# Shaping a minibinder against a Wallemia rhodanese domain

The target, a rhodanese domain-containing protein from Wallemia, offers a site where nonpolar helical side chains sit beside polar residues and open loops. A binder must cover greasy surface while finding partners for the hydrogen-bonding groups it takes out of water.

Target sequence: MNFVQYKDIKPLTEAPTEDKVLIDVREPNEVIQGSIPSSYNLPLSKFEHALDLDDAEFKNLYGFNNPASGNDHKRDSIFFCLSGKRAAIACDLATKRGIKNIHNYQGSYADWLANEQAREQKALD

Starting binder, 65 residues: MTLQERLLEAYERVQARNPQQANRIRSGDSPENRYRILKAQDEEGKLTEDEKVLLAVYEEVVRSQ

The two are predicted to dock like this:
């Protein structure tokens, strides 16, 4: 797996593409309070079962293409959580499933918030 | 039900019915920004009933802060 930083994430939030998917593995009770823009939520609690779904069912439930699909070798999957620990678990599970092009936003939502707050403060100065 | 339980329920209903709309709403990084997104869509007549419920609950959250 590869590690990515805020500078790699910010452009995806501004110009989302189908070939780079930002995946929040936090539980919904966290996501309702805030998230990285344009991210999809695949809670870690549902992660392994979700990957076993057929492609149509996965897409219907989660809104993006199942990264475990046998024909999906071109997409980058970028996992994050609050602080990086759950995202690392998700990356390990995805690797064991044979998913390719796995990225870990190690700083996760906490790092995103810190950077956005710094950016907003600079705009006010 | 608490406000947070109502928010979770309304959010999960939108996620289940229209994951792409849930993704668009998540482009708002906070409850206030999500309220603004939903409110603008409501003014254009574009919300389903489930999404109107979510809008109302996010409005309550914003007002409670």
């Amino acid at each position: 797996m590869n590690f990515v930083q805020y500078k790699d994430i910010k452009p995806l939030t501004e110009a989302p593409t189908e070939d780079k998917v930002l995946i929040d593995v936090r539980e919904p009770n966290e996501v309702i309070q805030g998230s990285i823009p344009s991210s999809y939520n695949l809670p870690l609690s549902k992660f392994e079962h979700a990957l076993d779904l057929d492609d149509a069912e996965f897409k219907n439930l989660y809104g993006f293409n199942n990264p475990a699909s046998g024909n999906d070798h071109k997409r980058d999957s970028i996992f994050f959580c609050l602080s990086g620990k759950r995202a690392a678990i998700a990356c390990d599970l995805a690797t064991k499933r044979g998913i390719k092009n796995i990225h870990n936003y190690q700083g996760s939502y906490a790092d995103w918030l810190a950077n956005e707050q710094a950016r907003e403060q600079k705009a006010l100065d | 039900m608490t406000l947070q339980e109502r928010l979770l329920e309304a959010y999960e209903r939108v996620q289940a019915r229209n994951p792409q709309q849930a993704n668009r709403i998540r482009s708002g990084d906070s409850p206030e920004n999500r309220y603004r997104i939903l409110k603008a869509q409501d003014e254009e007549g574009k919300l389903t009933e489930d999404e109107k419920v979510l809008l109302a609950v996010y409005e309550e959250v914003v007002r409670s802060q």

All structures and outcomes here are computed, with predictions standing in for assays. Each step modifies the parent, the best design so far. Residues belong to the binder unless marked as the target's.

## Helix 1 and the target's helical face

Step 1 is E12→A, removing a glutamate that packs against target P28. If this change is made, binding is likely to be far poorer. The model can no longer place the binder reliably. Glutamate's methylene groups may give the proline ring a cover that alanine is too short to supply.

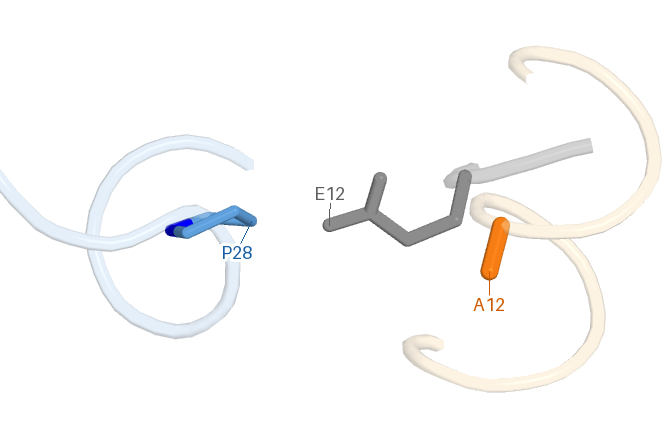
E12→A near target P28, with the old side chain gray, the new one orange and target residues blue. Only one of the repeated predictions is pictured each time, with dashes for its possible hydrogen bonds; the text counts only contacts that most of the models share.

Step 2 is Q4→M + L8→A. Q4 hydrogen-bonds to target Q33, and L8 lies across target P28, N29 and I32. Against the parent, the pair likely loses heavily on binding. No dependable complex emerges. Methionine lacks the amide and alanine covers less surface, but their effects cannot be separated.

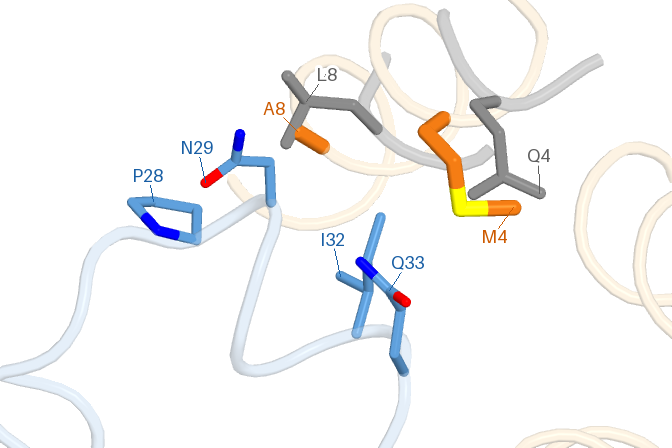
Q4→M + L8→A with target P28, N29, I32 and Q33.

## Helices 4 and 2

Step 3 is E51→A, at a helix 4 position without lasting target contact. With this change, the predicted association seems to improve, and A51 is carried forward. Alanine makes no lasting contact either, so the interface offers no explanation. Its preference for helices may help the fold.

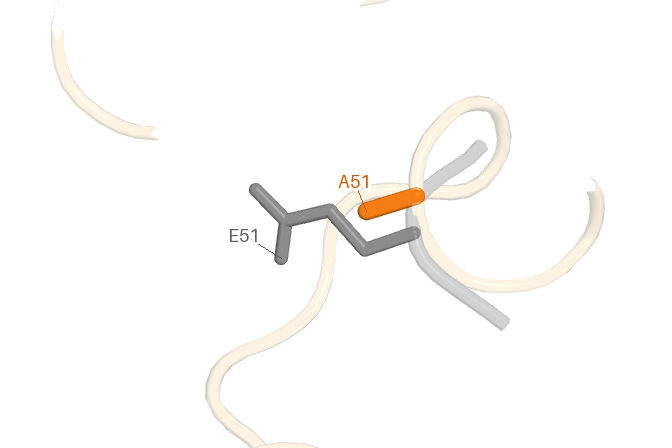
E51→A, with no target residue near enough to draw.

Step 4 is A22→M in helix 2, where alanine has no regular target partner. The prediction flags a possible large affinity gain, and M22 joins the parent. Methionine also stays off the target, but D29 gains a backbone-to-backbone hydrogen bond with target S35. R26 gives up its backbone bond to that serine and its packing on target V31 and N41. The larger side chain may act indirectly, resettling helix 2 and the following loop.

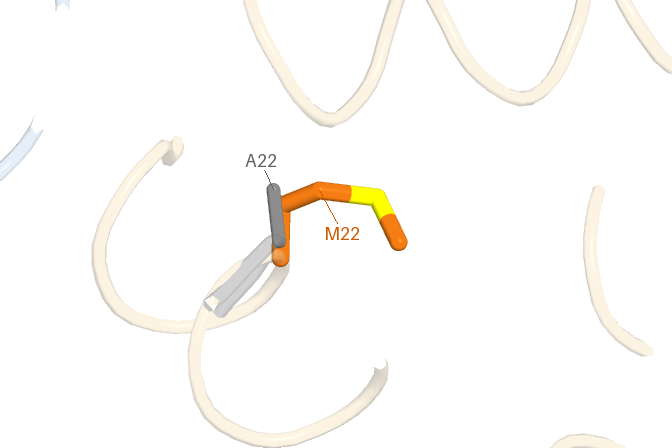
A22→M, with no target residue within drawing range.

## Around target V31 and I32

Step 5 is Y58→V, replacing a helix 4 tyrosine that hydrogen-bonds to the backbone of target I32. Introduced into this binder, it is a major setback for predicted binding. The binder's placement becomes uncertain, plausibly because valine has neither the reach nor the hydroxyl for that bond.

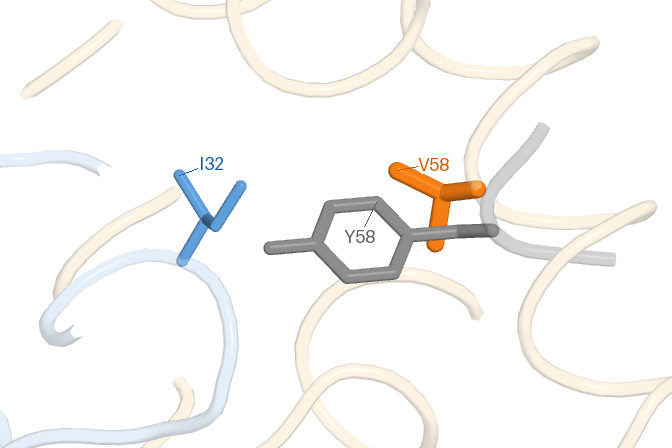
Y58→V beside target I32.

Step 6 is L7→K + Y11→N in helix 1. L7 rests on target I32, and Y11 on target P28, V31 and I32. If both changes are made, binding is likely to be much poorer. The model finds no convincing arrangement. Charged and polar groups probably suit this greasy patch badly, though neither change is isolated.

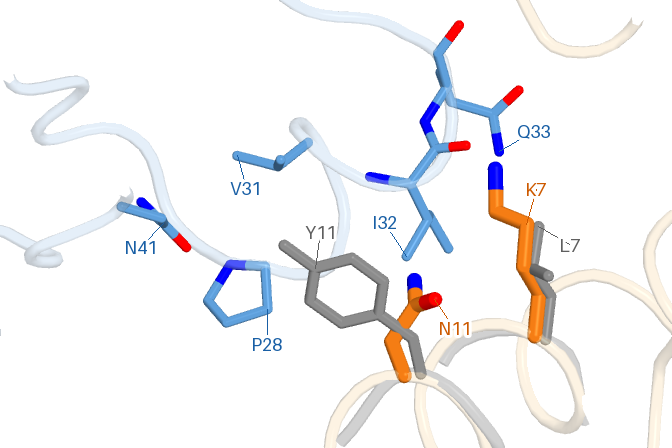
L7→K + Y11→N laid onto the parent's pose, with target P28, V31, I32, Q33 and N41.

Step 7 is R26→H in helix 2. R26 hydrogen-bonds to the backbone of target S39 and pairs its own backbone with that of target S38. Against the parent, histidine likely loses by a wide margin. Only the S38 bond survives at this position. Elsewhere, Q20 gains a bond to target N60, while E12 leaves target P28 and R34 loses its bond to target S35. The shorter side chain may seat the whole binder differently.

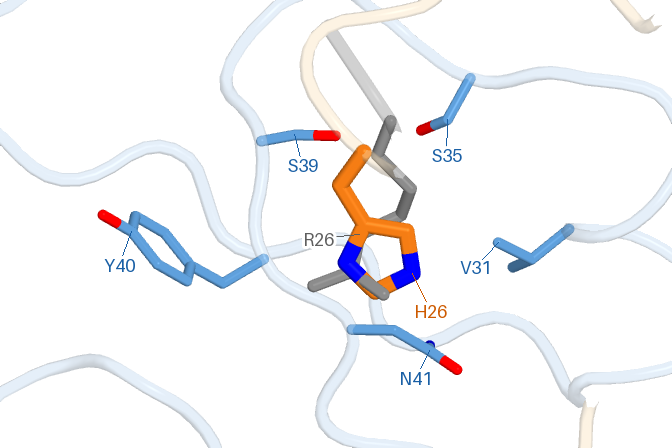
R26→H among target V31, S35, S39, Y40 and N41.

Step 8 is L7→G, stripping away the side chain that rests on target I32. With glycine, the predicted association seems to deteriorate sharply. No reliable docking remains. Glycine probably both uncovers the isoleucine and loosens helix 1.

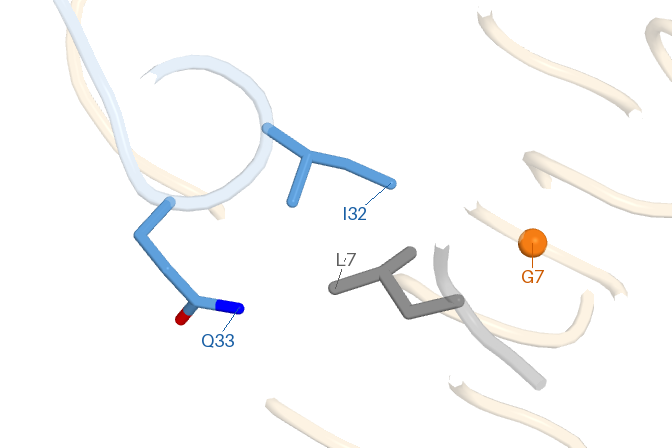
L7→G near target I32 and Q33.

## The end of helix 2 and its neighbours

Step 9 is G28→A, where helix 2 ends and just grazes target S35. The prediction flags a possible affinity loss. Alanine has no steady partner, and R34 loses its hydrogen bond to target S35. A local backbone shift is conceivable, but the contacts leave the cause unclear.

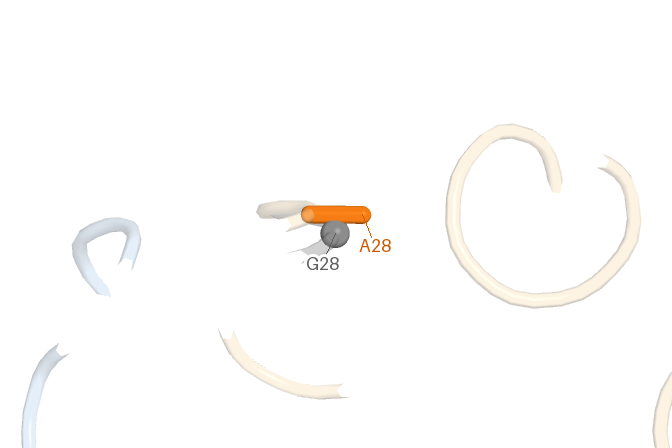
G28→A, with no target residue close enough to show.

Step 10 is L7→M, again at the leucine against target I32. Introduced into this binder, it is a setback for predicted binding. Methionine still packs on the isoleucine, but L8 no longer does. Its loss is milder than glycine's, suggesting that nonpolar bulk helps and leucine's branched shape fits better.

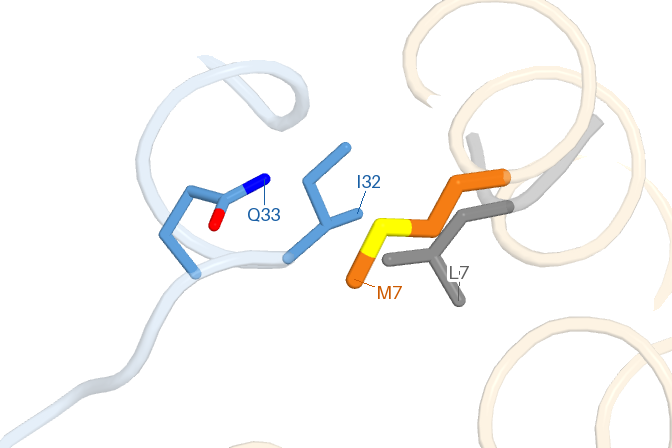
L7→M beside target I32 and Q33.

Step 11 is S27→V + R34→E. S27 brushes target P37 and S38, while R34, in helix 3, hydrogen-bonds to target S35 and the backbone of target V31. If both changes are made, binding is likely to be far poorer. The modelled complex is no longer trustworthy. Glutamate cannot donate hydrogen bonds as arginine does, and valine may crowd the target loop. Either could be responsible.

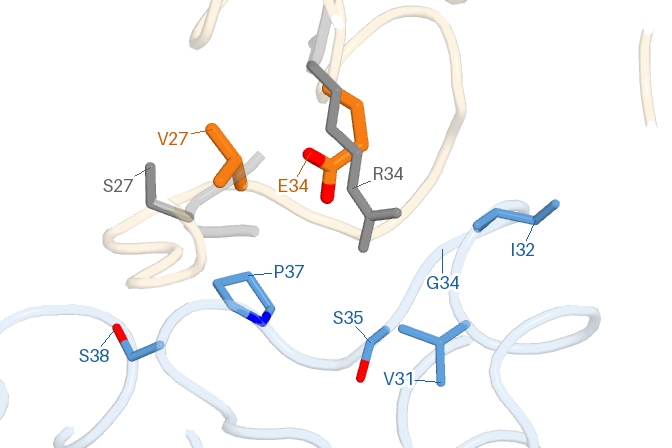
S27→V + R34→E with target V31, I32, G34, S35, P37 and S38.

Step 12 is G28→R + D29→G. G28 grazes target S35. The loop residue D29 pairs backbones with that serine, packs on target P37 and lies near the like charge of target E116. Against the parent, the pair likely wins on binding by a wide margin, and both changes are kept.

R28 only skims target P37, while G29 retains the backbone bond without the negative charge. P19 gains packing on target N60, Q20 a hydrogen bond to it, and R26 packing on target V31. Lost are Q4's bond to target Q33, N23's packing on target Y40 and R26's bond to the target S39 backbone. Relieved repulsion and a more pliable loop could explain the gain, but neither change can be credited alone.

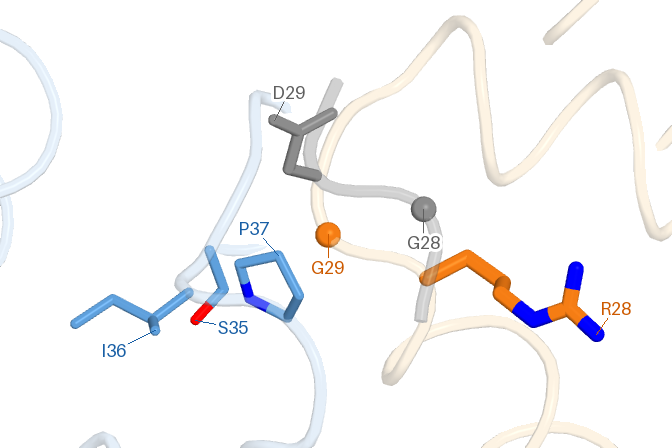
G28→R + D29→G beside target S35, I36 and P37.

## Around target Q33 and S35

Step 13 is E12→A + P31→R. E12 covers target P28, and P31, in helix 3, packs on target Q33. With this pair, the predicted association seems to deteriorate severely. The binder has no well-defined position. E12→A did as much alone in an earlier parent, so little can be concluded about R31.

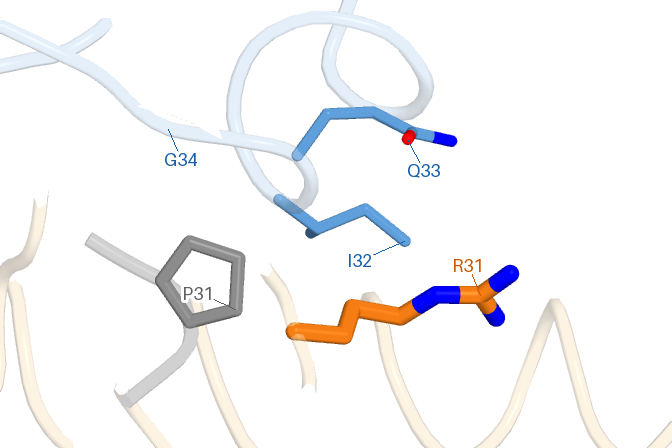
The P31→R change near target I32, Q33 and G34.

Step 14 is Q4→R, at a glutamine now only lightly touching target I32 and Q33. The prediction flags this as possibly neutral for affinity, and the parent keeps Q4. Arginine hydrogen-bonds to the backbone of target N29. At the interface's edge, that bond may merely replace one with water.

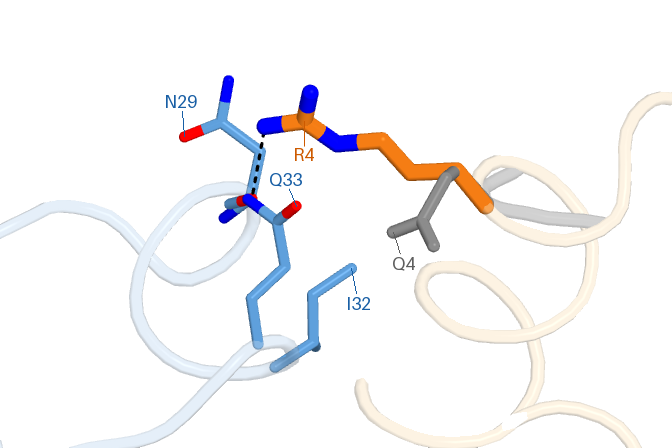
Q4→R with target N29, I32 and Q33.

Step 15 is G29→P, at the glycine whose backbone bonds to that of target S35. Introduced into this binder, it is a severe setback for predicted binding. The model settles on no credible pose. Aspartate and glycine both support the bond, whereas proline lacks an amide hydrogen and restricts the backbone, either of which could disrupt the pairing.

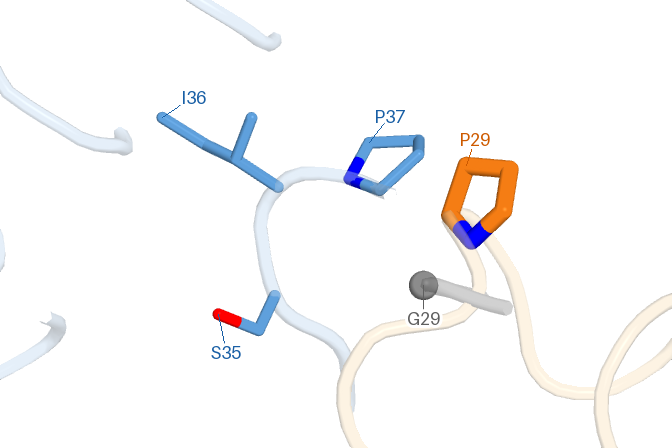
G29→P laid onto the parent's pose, beside target S35, I36 and P37.

## Facing target P28 and L61

Step 16 is Y11→L, replacing the ring that packs on target P28 and I32. If this change is made, binding is likely to be much poorer. The binder's position is again unresolved. Leucine is nonpolar too, so tyrosine's reach and flat face probably matter.

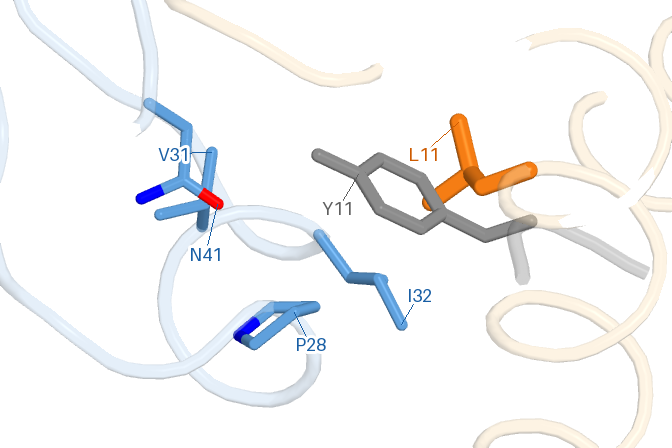
Y11→L among target P28, V31, I32 and N41.

Step 17 is L8→E + N23→P. L8 spans target P28, N29 and I32, while N23 lightly contacts target N60, L61, Y62 and G63. Against the parent, the pair likely loses heavily on binding. No reliable complex is predicted. Glutamate may bury a charge on nonpolar surface and proline may distort helix 2, with their shares unknown.

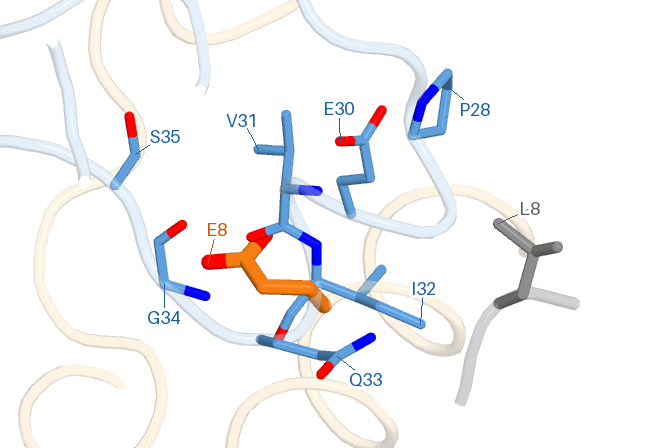
L8→E laid onto the parent's pose, near target P28 and E30 through S35.

## What the target asks of a binder

The best design comes from step 12 and carries A22→M + G28→R + D29→G + E51→A. Its interface is modelled with confidence, and its predicted binding is far better than the start's.

Final binder: MTLQERLLEAYERVQARNPQQMNRIRSRGSPENRYRILKAQDEEGKLTEDAKVLLAVYEEVVRSQ

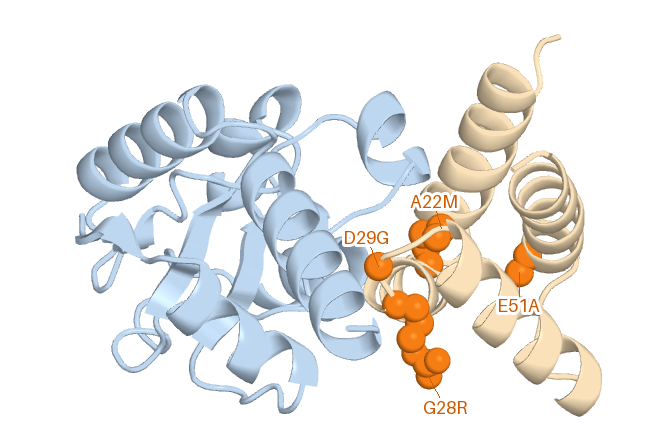
The final complex, with the target pale blue, the binder pale orange and side chains that differ from the start as orange spheres.

The predictions favor substantial side chains over target P28 and I32: a branched leucine at 7, an aromatic ring at 11 and a chain as long as glutamate at 12. L8 shares this patch, though it is changed only in pairs.

Around it, they favor long hydrogen-bond donors that reach the target's backbone, with Y58 meeting target I32 and, on less direct evidence, R34 meeting target V31. Arginine is preferred to histidine at 26, where it finally packs on target V31 and N41. The backbones of S27 and G29 pair with target S38 and S35, in a stretch that does best with R28 and G29 together. Q15, P19 and Q20 engage target N60 and L61, but go untested. Away from the contacts, M22 and A51 are favored, while position 4 accepts glutamine or arginine.

The predictions argue against shrinking the side chains over the nonpolar patch, removing Y58's reach and hydroxyl, or placing proline at 29. More tentatively, they disfavor new charges on that patch and an acidic residue near target E116.